The target is Head completion protein: MTRQEELAAARAALHDLMTGKRVATVQKDGRRVEFTATSVSDLKKYIAELEVQTGMTQRRRGPAGFYV

The starting antibody Fv, with its heavy chain (HC) and light chain (LC) each numbered sequentially: VH: EVQLVQSGAEVKKPGESLKISCKGSGYSSDVKLIGWVRQMPGKGLEWMGDIVEDTGSPTYSEKFKVQVTISADKSISTAYLQWSSLKASDTAMYYCARQDHSESEESTGAFQYWGQGTLVTVSS VL: DIVMTQTPLSLSVTPGQPASISCRSSQSLLNSDGTTFLHWYLQKPGQSPQLLIYKVSNRASGVPDRFSGSGSGTDFTLKISRVEAEDVGVYYCSQRTPSSVTFGQGTKVEIK

A model of the two together, with the target as the first chain:
């Protein structure tokens, strides 16, 4: 799984939590990590880390935010 | 105090492109979800999609996912709704609405804040 | 998509009298964690929608206690115990899932 794919999955997980899921699971470093509605800030930090690692600017080209 | 201010009314012709905006200000929450809602003249409310402002990740209604693009620029607290080619049937009022999430408070799960609306008129 | 059906679609009420609006969903809105994302919005004439009731029965900030919501599963009700002139407008029920939001058709409330 590329860092770009991890970023997309993490962003989808955040949306799931915002819209009703109590738990959203992502793959981080080969392990399943669970986030809950009460740990959204931790998920935001993880997303921010991935954004740095992918070299993304603060501006996005569109949905999903991928750069290659 | 949270405010959502939308861009002004638009008069367009069929086939033209359009991008309208929704700028948020006031109290900041942990995460903000911005939705777009269409109201055709004399009709009810239709959800078009939403976007997590912080990530730029949109979700679309099946009806609208081919017709519009939803985007956001979190650096200026602004969400956008965009058509590449307008149709006369796109004539409507378009609202943005915001759903907030906070770890320290019960989330409503609902659109608590609404913009003033942007009237889009598309006519030949 | 979950279809939200409101009845009645129009309601004419003498001031001070009660009003009741029904909302039925095409499938249960009860989530596995016990929550139900069923909301009510009011759109007053010439205004944007405003949140009235969230999660079935919780009043939004500033909403008078003459408004109450109830129901479960597929059947929900909004009640106004004593209708006032500022209560006129169109009332919408709404549901939220991760994939969609749908609204009822709206119920127009007028004072006669």
């Amino acid at each position: 799984m590329t860092r770009q794919e991890e970023l997309a999955a993490a962003r989808a997980a955040l949306h799931d939590l915002m819209t009703g899921k109590r738990v959203a699971t992502v793959q981080k470093d080969g392990r399943r990590v669970e986030f809950t509605a009460t740990s959204v800030s931790d998920l935001k930090k993880y997303i921010a880390e991935l954004e740095v690692q992918t070299g993304m600017t603060q501006r996005r080209r569109g949905p999903a935010g991928f750069y290659v | 105090e949270v405010q959502l201010v939308q861009s002004g009314a638009e008069v367009k012709k069929p086939g033209e492109s359009l991008k309208i905006s929704c700028k948020g200000s006031g109290y900041s929450s942990d995460v903000k979800l911005i939705g777009w809602v269409r109201q055709m003249p004399g009709k009810g409310l239709e959800w078009m999609g939403d976007i997590v402002e912080d990530t730029g990740s949109p979700t679309y209604s099946e009806k609208f996912k081919v017709q519009v693009t939803i985007s956001a620029d979190k650096s200026i607290s602004t969400a956008y709704l965009q058509w590449s080619s307008l149709k006369a049937s796109d004539t409507a009022m378009y609202y943005c609405a915001r759903q907030d999430h906070s770890e320290s408070e019960e989330s409503t799960g609902a659109f608590q804040y609404w913009g003033q609306g942007t009237l889009v008129t598309v006519s030949s | 998509d979950i279809v939200m059906t409101q009845t009645p679609l129009s309601l004419s009420v003498t001031p001070g009298q009660p009003a009741s609006i029904s909302c039925r969903s095409s499938q249960s809105l009860l989530n596995s964690d016990g929550t139900t994302f069923l909301h009510w919005y009011l759109q007053k004439p010439g205004q944007s929608p405003q949140l009235l009731i969230y999660k079935v029965s919780n009043r939004a900030s500033g909403v008078p206690d003459r408004f109450s919501g109830s129901g479960s599963g597929t059947d929900f009700t909004l009640k106004i115990s004593r209708v006032e002139a500022e209560d006129v407008g169109v009332y919408y029920c709404s549901q939220r899932t991760p994939s969609s939001v749908t609204f009822g058709q709206g119920t127009k409330v007028e004072i006669k």

Every structure and binding outcome here comes from computation, and none has been measured.

## Trial 1: HC H101Y

What does H101Y do in the third HC loop? Predicted affinity holds steady, so the starting design remains the current lead. Tyrosine repeats what histidine does, resting against target Met18, Ala37 and Val40 and hydrogen bonding to the Ala37 backbone. Either aromatic ring seems to fit.

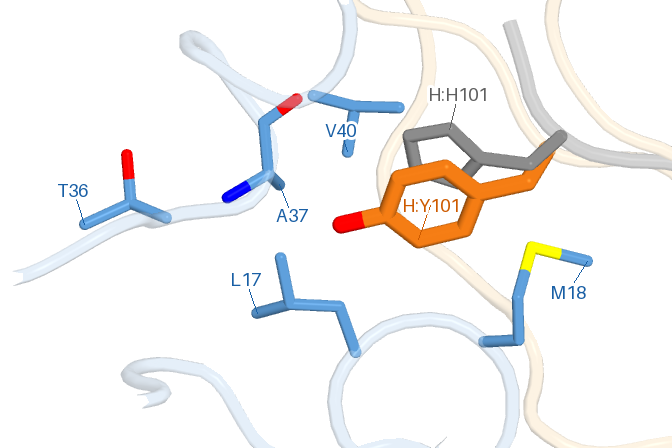
HC H101Y, old side chain gray and new orange, with target Leu17, Met18, Ala37 and Val40 in blue. The close-ups each come from a single predicted structure, whose polar contacts are dashed; a bond that most other predictions lack is treated as absent in the text.

## Trial 2: HC D30Q/V52K

How does D30Q/V52K fare across the first and second HC loops? Predicted affinity falls sharply. Originally, the HC Asp30 backbone hydrogen bonds to target Lys44, and HC Val52 touches target Leu14 and His15. The variant has no reliable pose. Burying a long, charged lysine could be costly, but the swaps are not tested separately.

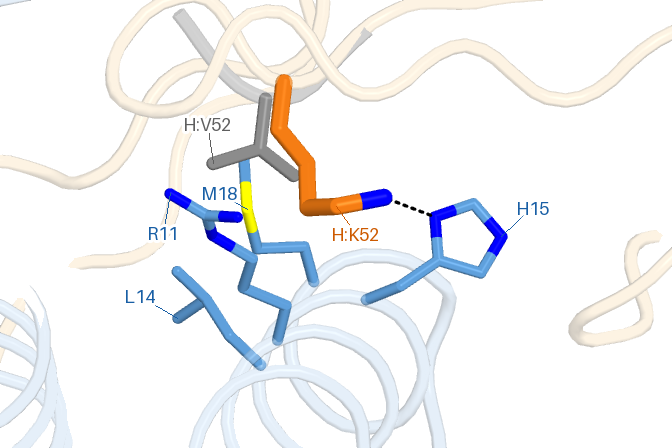
HC V52K with target Arg11, Leu14, His15 and Met18.

## Trial 3: HC V31L

What if V31L lengthens a side chain in the first HC loop? Predicted affinity rises, making this the current lead. Like valine, leucine meets target Leu14, Met18, Val40 and Lys44, and it may fill this largely hydrophobic patch better. Nearby, HC Val52 trades target Leu14 for Met18, and HC Asp30 loses its backbone hydrogen bond.

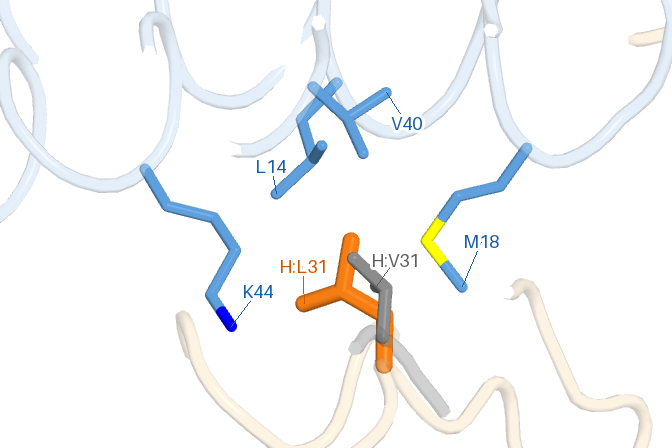
HC V31L with target Leu14, Met18, Val40 and Lys44.

## Trial 4: HC L31E/K32L/T59N

What comes of HC L31E/K32L/T59N? The design is less likely to bind, by the model. HC Glu31 forms a salt bridge with target Lys44 and keeps Met18, but gives up Leu14 and Val40. HC position 32 still only grazes target Met18, while HC Asn59 touches target His15 without threonine's hydrogen bond. HC His101 also loses target Ala37 and Val40. Together, these losses apparently outweigh the new bridge.

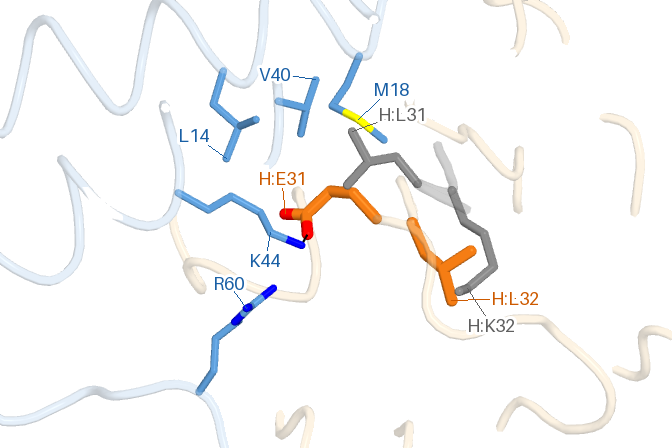
HC L31E/K32L with target Leu14, Met18, Val40 and Lys44.

## Trial 5: LC R96K

What happens when R96K exchanges positive side chains in the third LC loop? Predicted affinity drops steeply. LC Arg96 lies against target Thr19, whereas the lysine variant cannot be placed with confidence. Arginine's reach or flat guanidinium group may supply something that charge alone does not.

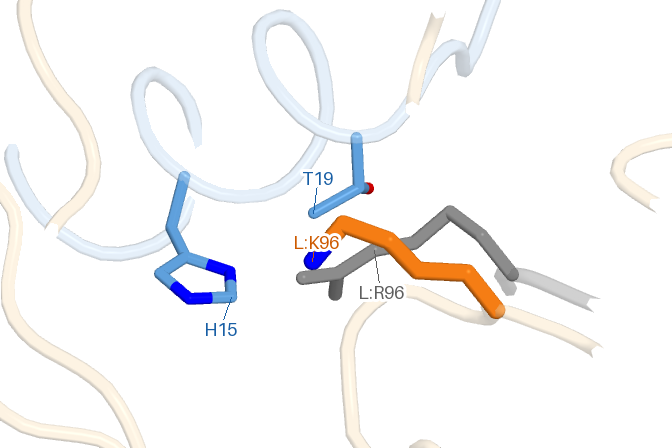
LC R96K with target His15 and Thr19.

## Trial 6: HC S29D

Does S29D, in the first HC loop, make a difference? Predicted affinity is essentially unchanged, and the swap is left behind. Neither serine nor aspartate touches the target consistently, which probably explains the indifference.

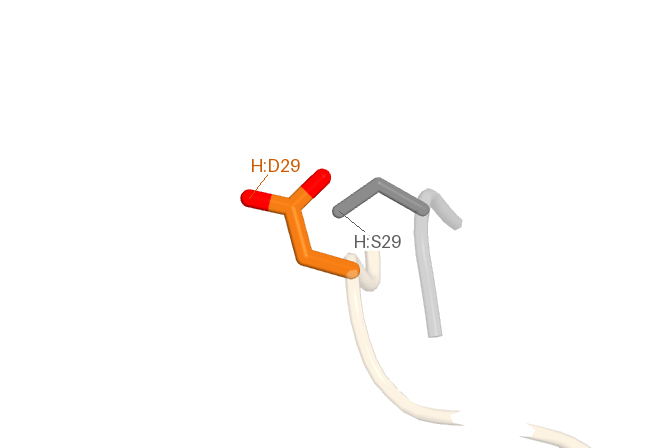
HC S29D, with no target residue close enough to draw.

## Trial 7: HC D50K/V52A, LC P98T

How does HC D50K/V52A combine with LC P98T? Binding becomes far less likely, by the model, and no dependable pose emerges. In the current lead, HC Asp50 hydrogen bonds to target His15, HC Val52 touches target His15 and Met18, and LC Pro98 meets target Thr19. Reversing a charge beside the histidine is a plausible problem, though any of the swaps could contribute.

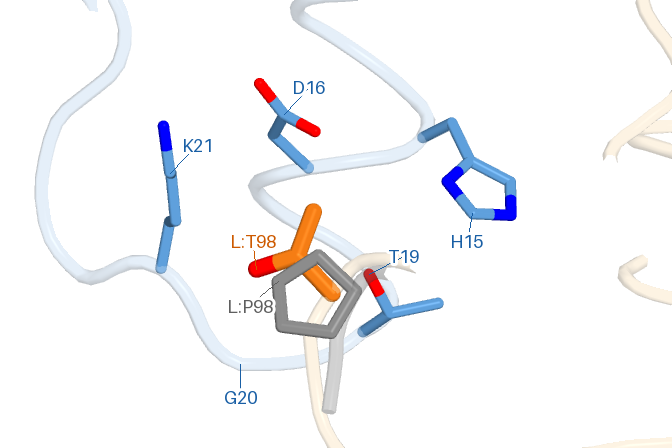
LC P98T, overlaid on the earlier pose, with target Thr19, Gly20 and Lys21.

## Trial 8: HC S57K

What does S57K bring to the second HC loop? Predicted affinity falls. HC Ser57 sits against target Arg11, so lysine would put like charges close together. Repulsion is a reasonable guess, although the variant's pose is too uncertain to show it.

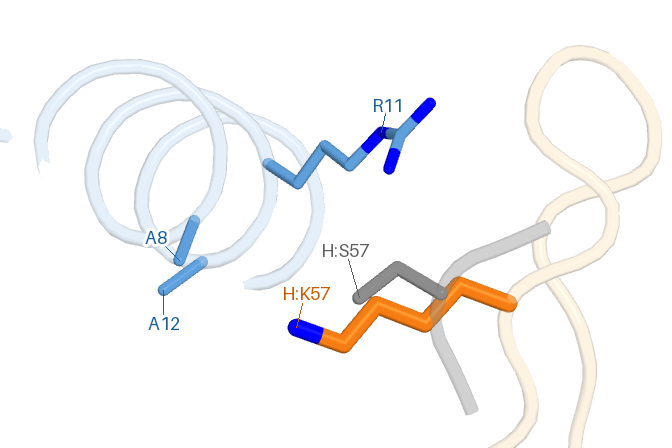
HC S57K with target Ala8, Arg11 and Ala12.

## Trial 9: HC L31M/L33H

How does the first HC loop respond to L31M/L33H? There is a large fall in predicted affinity. Before the swaps, HC Leu31 covers the patch around target Met18, and HC Leu33 brushes target His15, Met18 and Thr19. Flexible methionine or polar histidine might disturb this packing, but without a trustworthy pose the cause stays open.

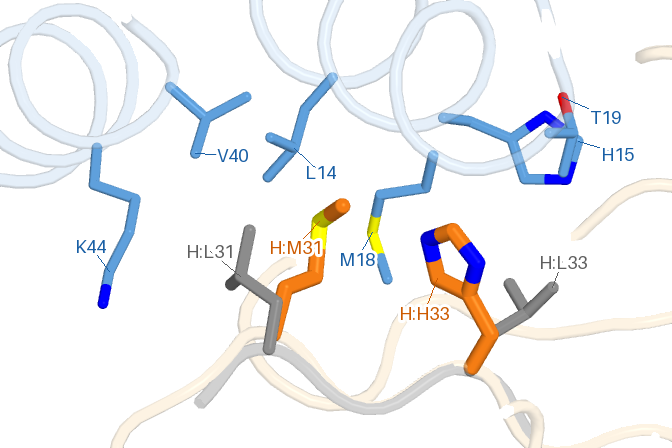
HC L31M/L33H, overlaid on the earlier pose, with target Leu14, His15, Met18 and Val40.

## Trial 10: HC L33W/T55D/E103R

What about L33W/T55D/E103R, spanning all the HC binding loops? Predicted affinity plunges, leaving the pose unresolved. In the current lead, HC Thr55 touches target Arg11 and Ile47. HC Glu103 lies along target Thr38 to Ser41, hydrogen bonding to Ser41 and to the backbone of Val40 and Ser41. Arginine's side chain cannot accept such bonds, and tryptophan may crowd the spot where HC Leu33 skims the target. No single swap can be blamed.

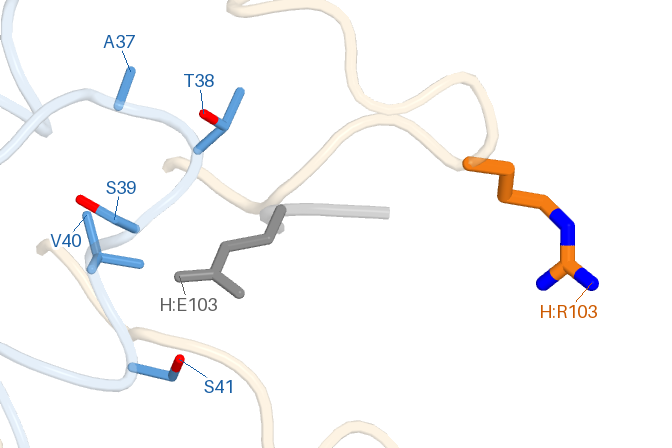
HC E103R, overlaid on the earlier pose, with target Ala37 through Ser41.

## Trial 11: LC T97A

Does trimming the third LC loop with T97A matter? The model finds binding about as likely as before, so the current lead stays. Threonine and alanine both just graze target Thr19, suggesting that the LC hydroxyl adds little.

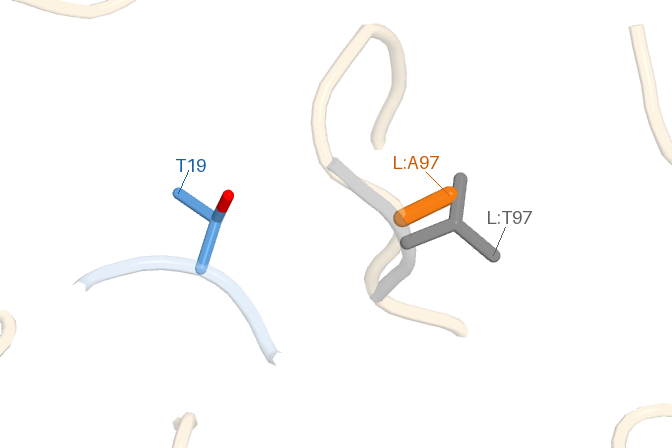
LC T97A with target Thr19.

## Trial 12: HC H101Y/S104D

What happens when the tyrosine returns in HC H101Y/S104D? Predicted affinity rises, and both swaps join the current lead. HC Tyr101 keeps target Met18 and Val40 and reaches Leu17, giving up Ala37 and its hydrogen bond. HC Leu31 loses target Val40, and HC Glu103 loses target Thr38 and Ser39.

HC position 104 has no lasting contact either way. Since H101Y alone is neutral in the starting design, the aspartate or the combination may matter, but the contacts offer no clear explanation.

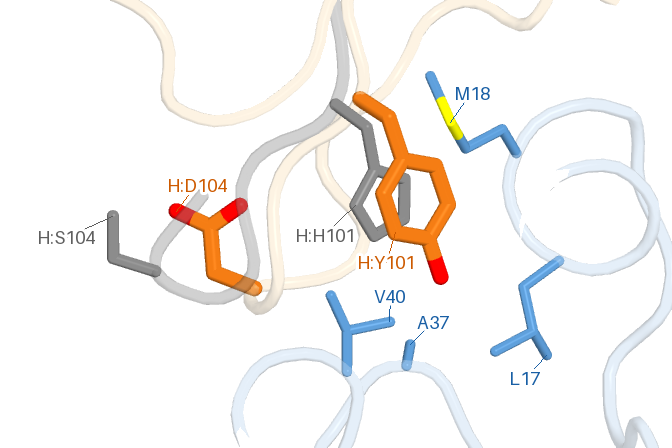
HC H101Y/S104D with target Leu17, Met18, Ala37 and Val40.

## Trial 13: HC D54P

How does the second HC loop take D54P? Predicted affinity goes down. HC Asp54, salt bridged to target Lys44 at the start, now only brushes it, and proline makes no stable contact. Losing a nearby negative charge or constraining the backbone could be responsible.

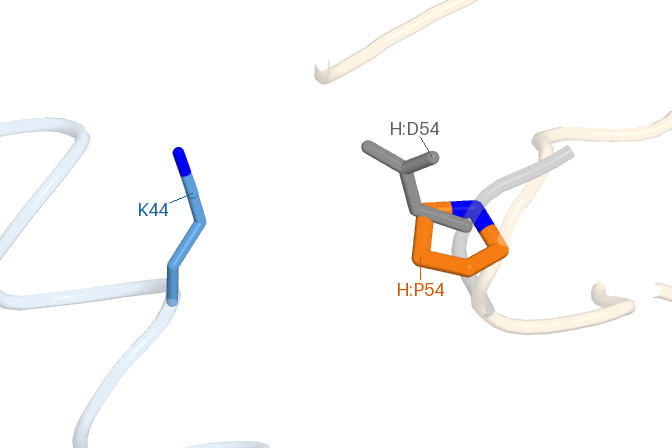
HC D54P with target Lys44.

## Trial 14: LC R96S

What if LC R96S puts a small polar residue in arginine's place? By the model, the design is much less likely to bind. Serine loses the steady contact with target Thr19. Taken with the lysine result, this suggests a need for arginine's particular shape and chemistry.

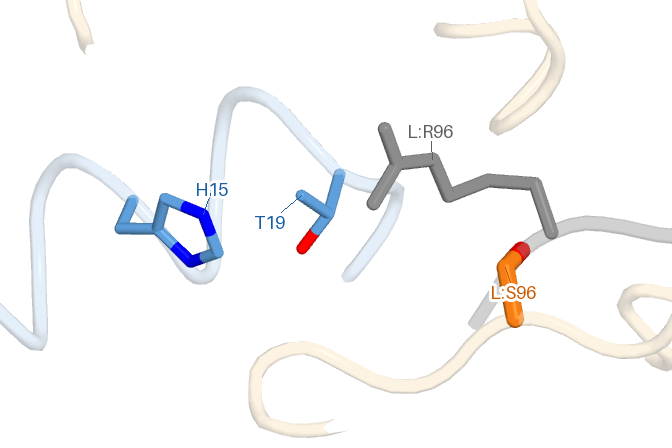
LC R96S with target His15 and Thr19.

## Trial 15: HC G109P

How does the third HC loop take G109P? Predicted affinity goes up, and the swap enters the current lead. Glycine has no consistent contact, whereas proline's ring settles against target Thr19. The added packing may help, as may a stiffer loop with less freedom to lose on binding.

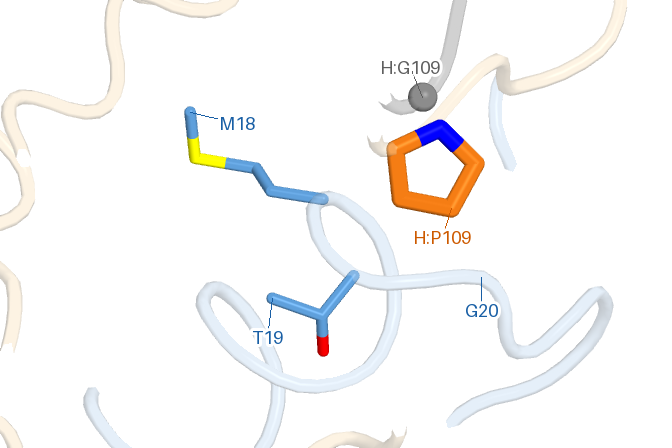
HC G109P with target Met18, Thr19 and Gly20.

## Trial 16: HC D50S/Y101D, LC R96H

What follows from HC D50S/Y101D plus LC R96H? Predicted affinity falls a long way, with no credible pose. The swaps replace HC Asp50, which hydrogen bonds to target His15; the HC Tyr101 ring, here against target Leu17, Met18, Ala37 and Val40; and LC Arg96, beside target Thr19. Earlier trials make losing the arginine a suspect, though putting a charge on a hydrophobic patch may also hurt.

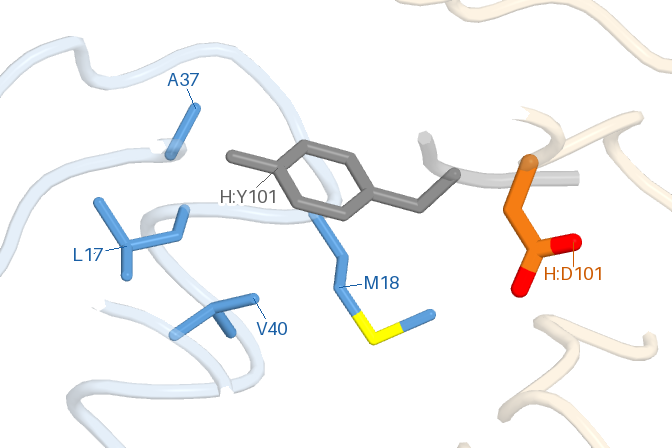
HC Y101D, overlaid on the earlier pose, with target Leu17, Met18, Ala37 and Val40.

## Trial 17: HC E53L/S102K/E106D

What does E53L/S102K/E106D do in the second and third HC loops? The design is more likely to bind, by the model, and becomes the current lead. HC positions 53 and 102 make no persistent contact before or after, while the shorter HC Asp106 preserves glutamate's salt bridge with target Arg22. The contacts do not explain the gain, so credit belongs to the set.

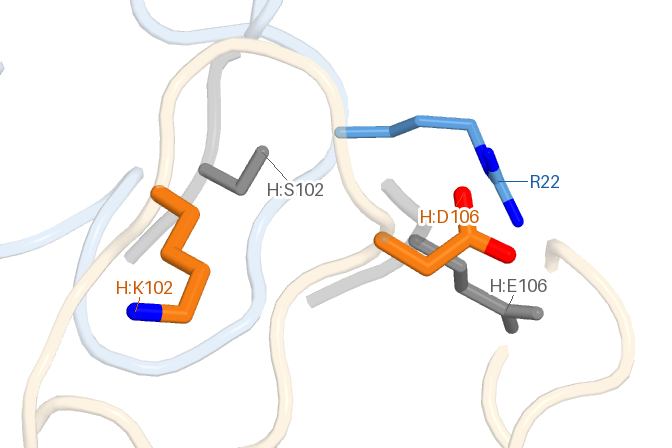
HC S102K/E106D with target Arg22.

## Trial 18: HC V52A

What does HC V52A do on its own? Predicted affinity falls heavily, so valine stays. Valine touches target His15 and Met18, but alanine reaches only Met18. Although HC Leu33 now also leans on that methionine, it seemingly cannot make up for the packing lost at the histidine.

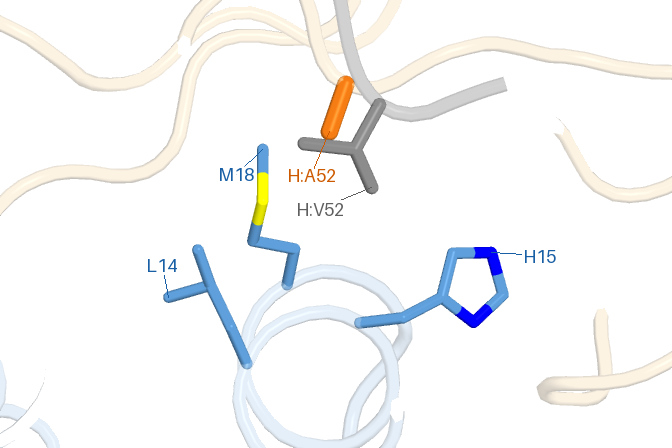
HC V52A with target Leu14, His15 and Met18.

## The resulting design

The best design comes from trial 17 and carries HC V31L/E53L/H101Y/S102K/S104D/E106D/G109P with an unchanged LC. Its predicted affinity is far above that of the start, and its interface is modelled with confidence.

Its sequence: VH: EVQLVQSGAEVKKPGESLKISCKGSGYSSDLKLIGWVRQMPGKGLEWMGDIVLDTGSPTYSEKFKVQVTISADKSISTAYLQWSSLKASDTAMYYCARQDYKEDEDSTPAFQYWGQGTLVTVSS VL: DIVMTQTPLSLSVTPGQPASISCRSSQSLLNSDGTTFLHWYLQKPGQSPQLLIYKVSNRASGVPDRFSGSGSGTDFTLKISRVEAEDVGVYYCSQRTPSSVTFGQGTKVEIK

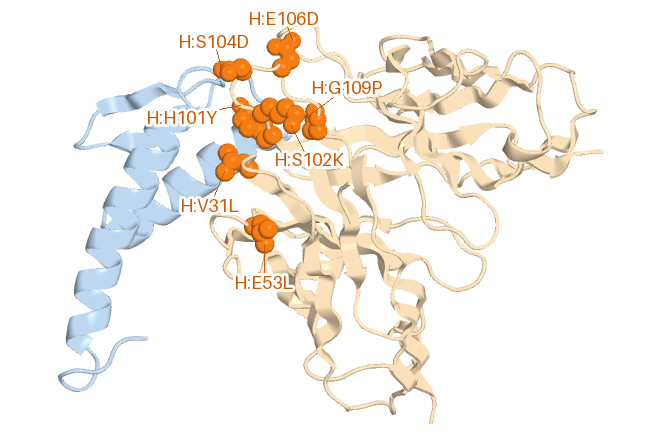
The final complex, target pale blue and binder pale orange, with side chains that differ from the start as orange spheres.

## What this target wants

The predictions favor hydrophobic cover around target Met18: leucine at HC 31, valine at HC 52 and an aromatic ring at HC 101. The favored designs keep hydrogen bonds from HC Asp50 and Thr59 to target His15, and from HC Gln99 to the target Met18 backbone. At target Thr19, the model prefers LC Arg96 and HC Pro109. Acidic side chains complete the best design, with HC Glu103 pairing with target Lys44, and HC Asp106 and LC Asp33 with target Arg22.

The predictions argue against replacing LC Arg96, even with lysine, shrinking HC Val52, placing lysine at HC 57 near target Arg11, or putting proline at HC 54. New charges at HC 31, 52 or 101 also look unfavorable, though that evidence comes only from combined swaps.